The binder covers a patch of loops and neighbouring helices on its target, a bacterial replication-associated protein G2P N-terminal domain-containing protein. It is a 65-residue minibinder that meets this surface with two helices.

Target sequence: MIDTIVLKIPKGQYYISKPDKFSKNADDFTKYEKPISKITNNPTAEERRLHHYRPCLTLTKRWTKDGQIAQELTIQFSAPKLLYGNNLEELTDSDFDAVLERLTNSLRDIGVNILKPLLATAQVSAVHYSKNIELEDGYTPSFVIKELMKVNISKKLDITRHGFQNDGQSLQYYATSNSLVFYDKIQDIQKTKNRSIDKDQNYIQRSLFEQAQEQKLEILRVEIRIADRRKLNSLLQKLGYPKNPTFKDVFCSGTSQKVVSYYWQELIANHNLFIFTSDIKPKQILNTILINHPKIKHKQAIFLTGLYLLAKDATGIRELRQMLNNRANPRTWTRIVKELKNLNKSPAQYDGWVKQVIAQIDEFQPYKPRFEM

Starting binder sequence: SEIEEFLEEAKEIIKDMIEELKSSDISEERRKEIIEDLVFMLIYAKKYFGDEALERLKKFIKSLQ

A model of the two together, with the target as the first chain:
């Protein structure tokens, strides 16, 4: 479902009764004709110590060429943290009115007054789509993340970079406008070292982590972070949804499922799942190729067998691409990927964790902890 | 009803606005901002709930002056 959301409220739709709670960080750096001033109202050190979750606010003033001031309020918050005090428990479509009520009251408590119809219709400029995957049968998030490191991410969805973080507990594929993130949700709850206004470690009680550890929960979190309105609109339009969604429009598990599934398919599943199959002996691979391609030349069958074995090596497809990415022929990898996709087989051959991830992305049932929160 | 919930919420906000406008230490810039915000609230009340909502809020504002 959704987690972090960024709303934009134009001048005239808000009343700020405590303007002194905004820090003045006037940024008059003009790039010629476009000066911008931003002031913020974010959780204080005391609010963080008390573990009271509330939104982060930015008030932007922009000077126009005709001397007018364009003003906009930006509201950033985690919807599940507002309602449940955590983002381990996932929202349902029926939670919208409760989240809207909590958002309205939380804003009013910090001196920001916005009528509920105006909040519900507010334009969305950024959103995180997420799914908590419960791993079973001894699989752990760190194991799955290690396996995902073998994947060769195609340059799709504007993603060009990747990173490993938190001692192998997090894997990110990213660009400025968007990212696909995998991480250990239970371990993330206890982390306190990273500066983040929306990080769980600031707002989740230690008892939640202890209960999750007692239950031996293994939660792999999949998260698609859309950082700006242009990317959000492009993504939604690609999936057949209208542009310029309101807060109410984005509060939809069906849309969230399509986004999570789309990123999973385009970046991971369509090109890489063959490496996550049961141990297959070299002669079995060759035999499978010959059965599926009865007119294939023997030289090409042996070539594909060799590629398959190299791609399944402990260092994975990504290192194989680097070894073969010759300056003389940048299209060699494209040919290799085309041949390897023909080795994708029945889903019954996939490793257990792959089946668990696919099933939970497809069913998209809201995760609910089995212990008291 | 939706109109009654809206009017209850709007009246609370308007009460705070009028209270600040009555403050003796309010700047002219701040006064102008609050008046603009109040005018926009009346415009949105009419847009979403029609002339009944607008007139009820105008009457409420008058009662606070």
């Amino acid at each position: 479902m959704i987690d972090t959301i960024v709303l934009k409220i134009p001048k005239g739709q808000y009343y700020i009764s405590k303007p002194d709670k905004f820090s003045k960080n006037a940024d008059d750096f003009t790039k010629y004709e476009k000066p911008i001033s931003k002031i913020t109202n974010n959780p204080t050190a005391e609010e963080r110590r008390l573990h009271h979750y509330r939104p982060c606010l930015t008030l932007t003033k922009r000077w126009t060429k005709d001397g007018q001031i364009a003003q906009e309020l930006t509201i950033q918050f985690s919807a599940p943290k507002l309602l449940y005090g955590n983002n381990l428990e996932e929202l349902t479509d029926s939670d919208f009115d409760a989240v809207l009520e909590r958002l309205t009251n939380s804003l009013r408590d910090i001196g920001v007054n916005i009528l509920k119809p105006l909040l519900a219709t507010a334009q969305v400029s950024a959103v995180h789509y997420s799914k908590n995957i419960e791993l079973e049968d001894g699989y752990t998030p760190s194991f799955v993340i290690k396996e995902l490191m073998k994947v060769n991410i195609s340059k799709k969805l504007d993603i060009t970079r990747h990173g490993f973080q938190n001692d192998g507990q997090s894997l990110q594929y990213y660009a400025t406008s968007n990212s696909l993130v995998f991480y250990d949700k239970i371990q993330d709850i206890q982390k306190t070292k990273n500066r983040s206004i929306d990080k769980d470690q600031n707002y989740i009680q230690r008892s939640l982590f202890e209960q999750a550890q007692e239950q031996k929960l293994e939660i792999l979190r999949v998260e698609i972070r859309i950082a700006d309105r242009r990317k959000l609109n492009s993504l939604l339009q690609k999936l057949g949804y209208p542009k310029n969604p309101t807060f109410k429009d984005v509060f939809c598990s069906g849309t969230s499922q399509k986004v999570v599934s789309y990123y999973w398919q385009e970046l991971i599943a369509n090109h890489n799942l063959f490496i996550f199959t049961s141990d297959i002996k070299p002669k079995q691979i060759l035999n499978t190729i010959l059965i599926n391609h009865p007119k294939i030349k023997h030289k090409q069958a042996i070539f594909l067998t060799g590629l398959y074995l190299l791609a399944k090596d402990a260092t994975g497809i990504r290192e194989l691409r680097q070894m073969l990415n010759n300056r003389a022929n940048p299209r060699t990898w494209t040919r290799i990927v085309k041949e390897l996709k023909n080795l994708n087989k029945s889903p019954a051959q996939y490793d257990g964790w792959v089946k668990q991830v696919i099933a939970q992305i497809d069913e998209f049932q809201p995760y609910k902890p089995r212990f008291e929160m | 009803s939706e109109i009654e919930e809206f009017l209850e919420e709007a009246k609370e906000i308007i009460k705070d606005m009028i209270e600040e406008l009555k403050s003796s230490d309010i700047s002219e810039e701040r006064r102008k901002e609050i008046i603009e915000d109040l005018v926009f609230m009346l415009i949105y009340a009419k847009k979403y709930f029609g002339d009944e909502a607008l007139e009820r809020l105008k009457k409420f504002i008058k009662s606070l002056q």

All structures and binding outcomes here are predictions, with no affinity measurements behind them. Each mutant is compared with the parent, the best design up to that point, and every substitution is in the binder.

Does M41E leave the binder binding better or worse than the parent? Far worse, by prediction. M41, on helix 2, rests against target L115, whereas the mutant cannot be placed on the target with confidence. A charged carboxylate is probably a poor neighbour for this leucine.

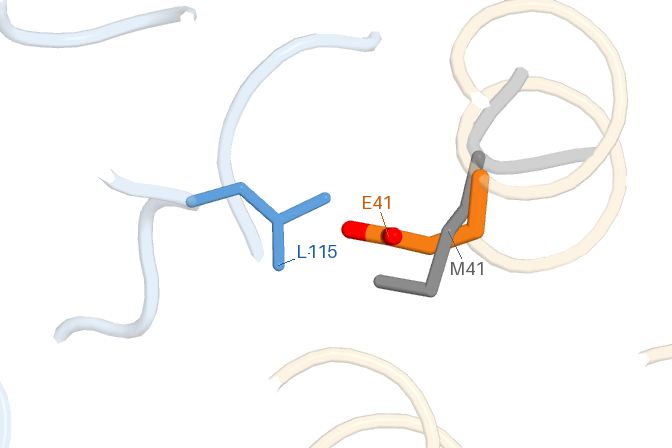
M41E overlaid on the parent's pose beside target L115, with the old side chain gray, the new one orange and target residues blue. Only one of the repeated predictions is pictured each time, with dashes for its possible hydrogen bonds; the text follows the consensus of the predictions, so the two can differ.

Is D16Y a substitution you would regret ordering? Probably, as predicted binding gets worse. On helix 1, D16 forms a salt bridge with target R108. Tyrosine instead lies against target Y15 and makes a backbone hydrogen bond with it, which apparently fails to repay the lost charge pair.

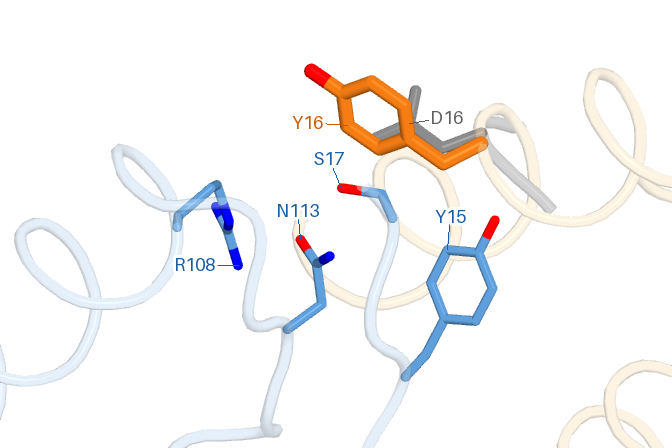
D16Y with target Y15, S17, R108 and N113.

Do E36Y and F40P together damage the interface? No, predicted binding likely holds. On helix 2, E36 only grazes target K11, while Y36 leans on it; proline keeps the phenylalanine's contact with target G12. Binder Y48 shifts from target L118 to P117. Proline usually strains a helix, but the two effects cannot be separated, and neither substitution is kept.

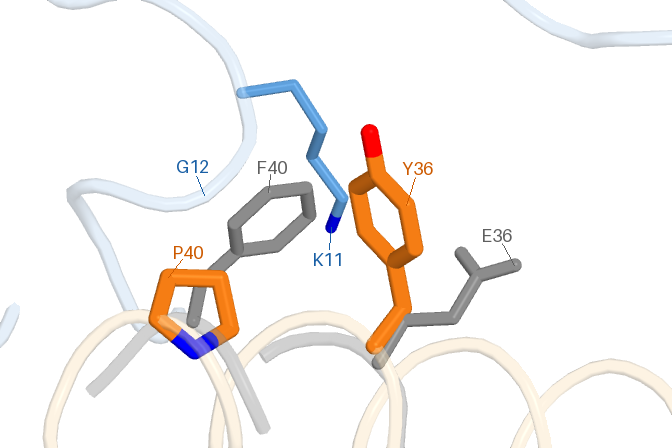
E36Y and F40P with target K11 and G12.

If you introduce F49R, does binding go down? No, it is predicted to go up. F49, on helix 2, has no lasting target contact, and arginine merely brushes target P117. Binder E9 gains packing against target K116, and binder Y48 against P117, so the benefit may be indirect. This mutant becomes the parent.

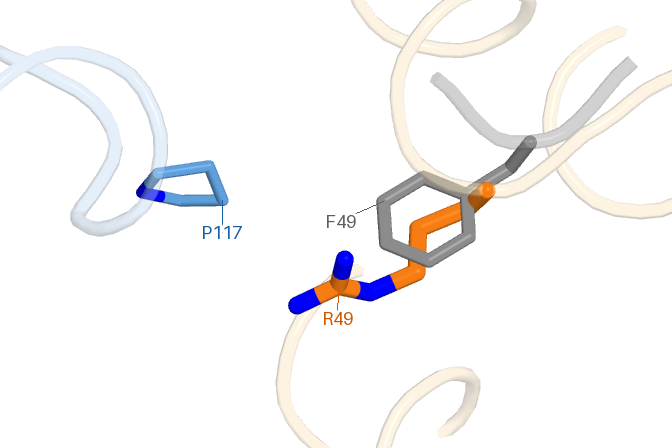
F49R with target P117.

Will I13V let the binder engage the target more strongly? No, less strongly in the model. I13, on helix 1, nestles against target Y15, N113 and L115. Valine, one carbon shorter, reaches only N113. Binder A10 picks up contact with L115, but the isoleucine's extra reach seems to matter more.

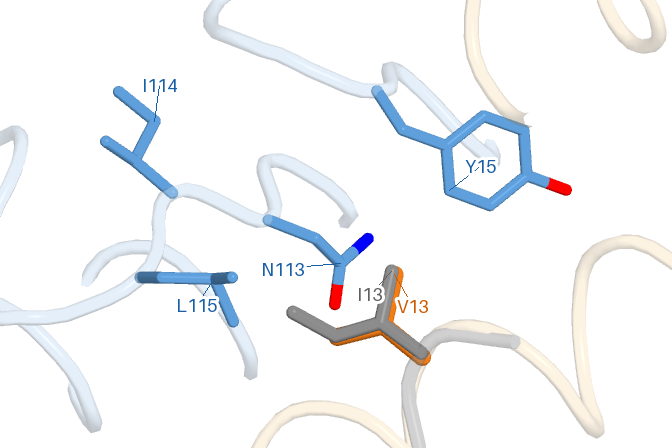
I13V with target Y15, N113, I114 and L115.

Is binding better or worse with E36I? Neither; predicted binding looks about equal. The glutamate scarcely meets target K11 and isoleucine finds no stable partner, so there seems little to lose here. The parent stays.

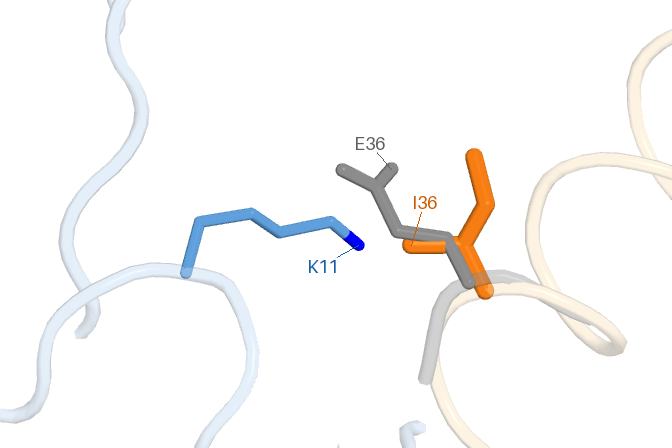
E36I with target K11.

Would you regret ordering F40Y? Not really, since computed binding is essentially unchanged. Both rings sit against target G12, and the added hydroxyl finds no new partner. The parent keeps F40.

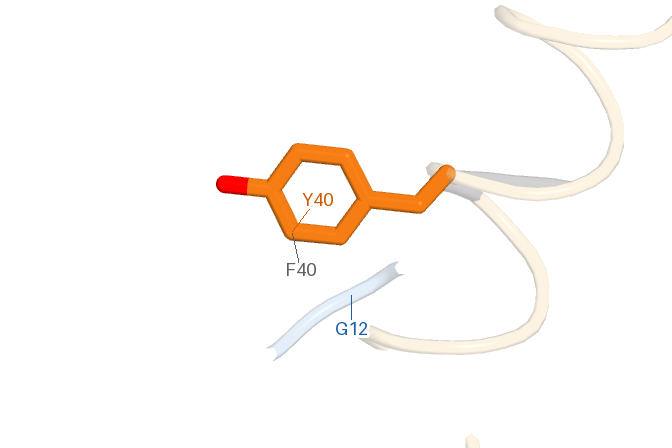
F40Y with target G12.

Does combining I13Y with R30Y harm the interface? Yes, predicted binding suffers greatly. In the parent, I13 fits against target Y15, N113 and L115, and R30, on helix 2, hydrogen-bonds to the backbone of target I16. The mutant has no reliable bound arrangement. Crowding at binder position 13, loss of that bond, or both could be responsible.

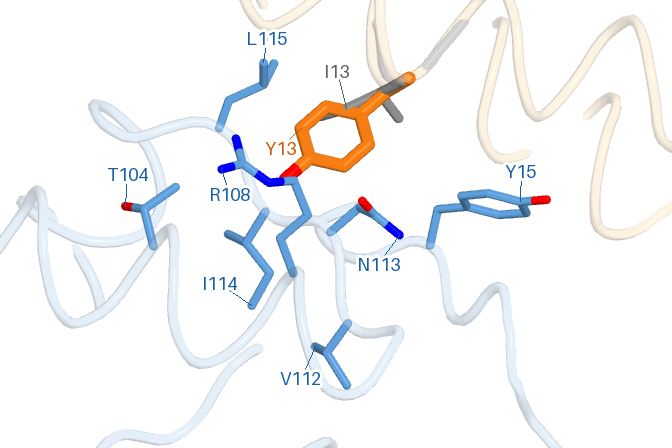
I13Y overlaid on the parent's pose, with target Y15, R108, N113 and L115 among the residues drawn.

If you introduce R30I, does binding fall? Yes, it drops sharply in the prediction. Isoleucine cannot supply the arginine's hydrogen bond to the target I16 backbone, and the model again finds no convincing placement. Both mutants lacking R30 fare badly, suggesting that this long hydrogen-bond donor anchors the binder.

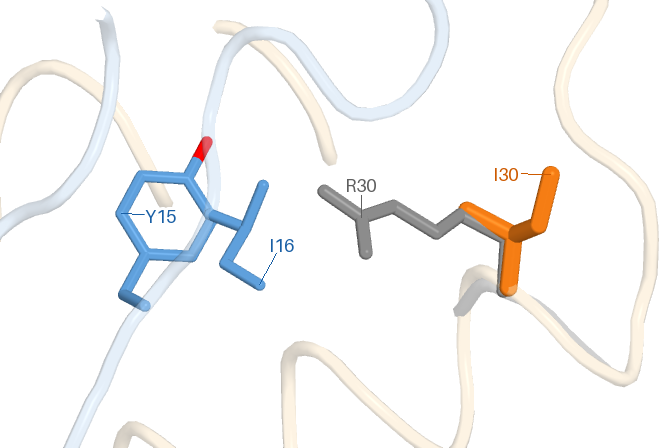
R30I overlaid on the parent's pose, with target Y15 and I16.

Will F40V strengthen the binder's hold? No, it is predicted to weaken it. Valine still touches target G12, while binder D16 gains a backbone hydrogen bond with target Y15 and binder E33 packs against target K11. These contacts do not explain the loss, and size alone is a doubtful reason, since proline is tolerated here alongside E36Y.

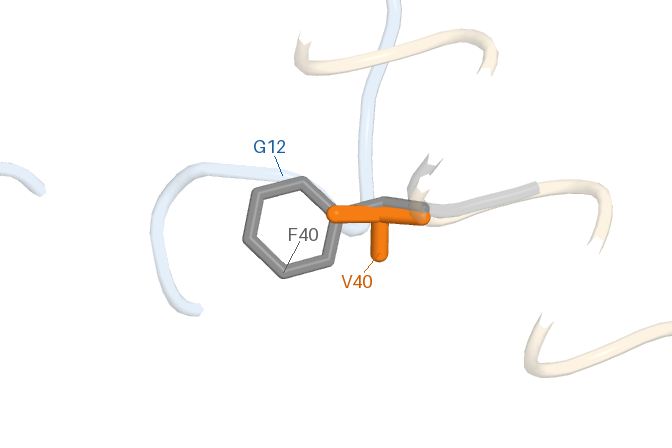
F40V with target G12.

Does E20Q make for better or worse binding? Better, as modelled. E20, on helix 1, hydrogen-bonds to target Y15, which glutamine hardly touches. Binder D16 now packs against Y15 and hydrogen-bonds to it, while binder E9 gains a salt bridge to target R108 and loses its packing on target K116. Removing the charge may let these neighbours settle more favourably. E20Q joins F49R in the parent.

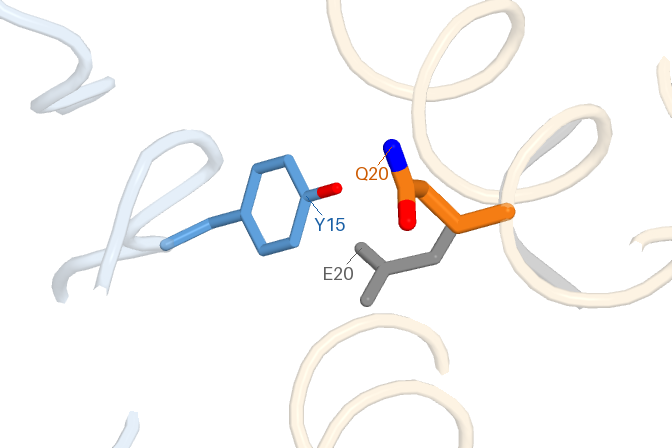
E20Q with target Y15.

Is F6V an order you would come to regret? Probably; computed binding gets worse. F6, on helix 1, spans target L115 and P117, but valine reaches only P117. Binder Y44 moves from target Q13 toward L115, and binder Y48 loses contact with P117. The smaller side chain seems to underfill this hydrophobic spot.

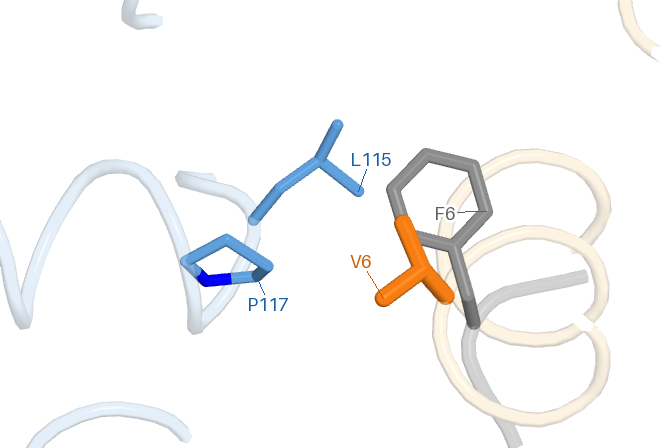
F6V with target L115 and P117.

Does F6W damage the interface? Yes, predicted binding suffers badly. Tryptophan keeps target L115 but loses P117. Binder Y44 lets go of target Q13, and the salt bridge from binder E33 to target K11 disappears. With both smaller and larger replacements faring worse, phenylalanine appears to match the available space.

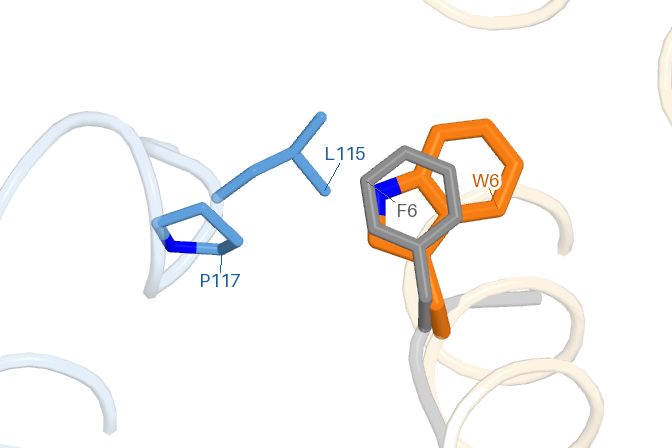
F6W with target L115 and P117.

If you introduce E9Q and F40Y together, does binding go down? No, the prediction has it going up. On helix 1, Q9 gives up the glutamate's salt bridge to target R108, keeps its packing on target L115 and its hydrogen bond to the K116 backbone, and adds one to the target I114 backbone. An amide can donate hydrogen bonds as well as accept them, which may suit this loop. Y40 stays against target G12, and binder E12 loses its bridge to R108. F40Y alone makes little difference in an earlier parent, which points to E9Q, though that substitution is never tested alone. Both are carried forward.

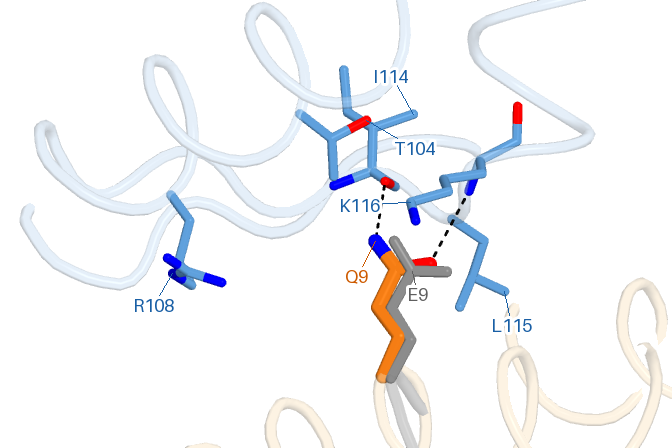
E9Q with target T104, R108, I114, L115 and K116.

Will Y48V make the binder engage more strongly? No, about as strongly, by prediction. Y48, on helix 2, lies against target P117 and L118 and hydrogen-bonds to target T121; valine keeps none of this. Binder Y44 also leaves target Q13, but it and binder I13 gain packing on target L115, which may compensate. The parent is retained.

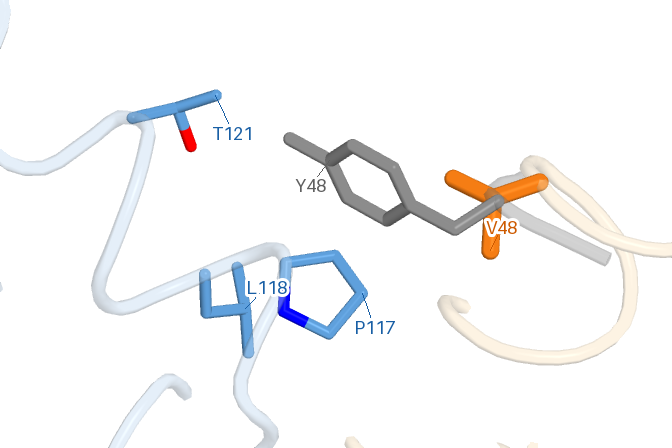
Y48V with target P117, L118 and T121.

Does Y44W leave binding better or worse? Neither; it is predicted to be about equal. Both of these helix 2 rings pack against target Q13 and L118. Tryptophan swaps the tyrosine's hydrogen bond to Q13 for one to the target G12 backbone, apparently an even trade, so Y44 stays.

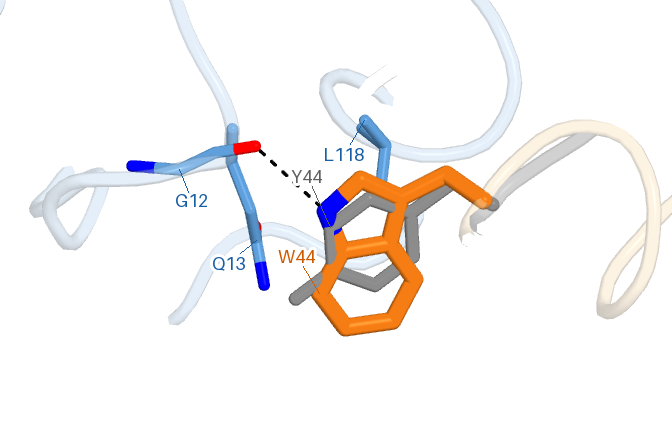
Y44W with target G12, Q13 and L118.

The best design overall carries E9Q, E20Q, F40Y and F49R. It has a confidently modelled interface and is predicted to bind far better than the starting design.

Final binder sequence: SEIEEFLEQAKEIIKDMIEQLKSSDISEERRKEIIEDLVYMLIYAKKYRGDEALERLKKFIKSLQ

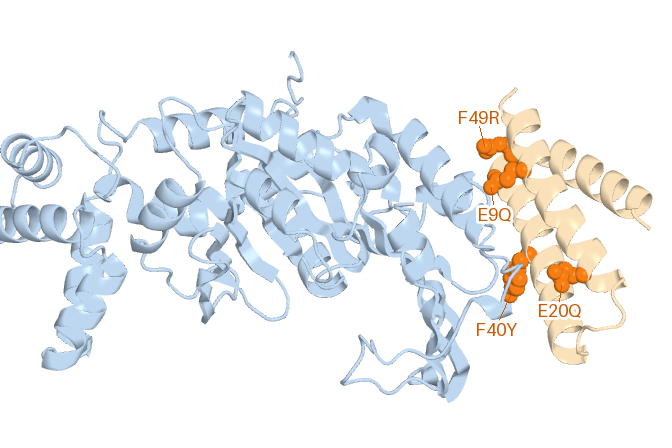
The whole final complex, with the target pale blue, the binder pale orange and side chains that differ from the start as orange spheres.

For this target, the predictions favor well-fitted hydrophobic side chains around its Y15, L115 and P117: phenylalanine at binder position 6, isoleucine at 13 and methionine at 41. They also favor arginine at 30 to reach the target I16 backbone, and aspartate over tyrosine at 16. Glutamine is preferred at 20 and probably at 9, where it bonds to the backbone of target I114 and K116. Arginine at 49 helps despite little direct contact. Binder positions 36 and 48 look tolerant, 40 accepts phenylalanine or tyrosine, and 44 accepts tyrosine or tryptophan. The predictions argue against a negative charge at 41, replacing R30, resizing F6, shortening I13 and placing valine at 40.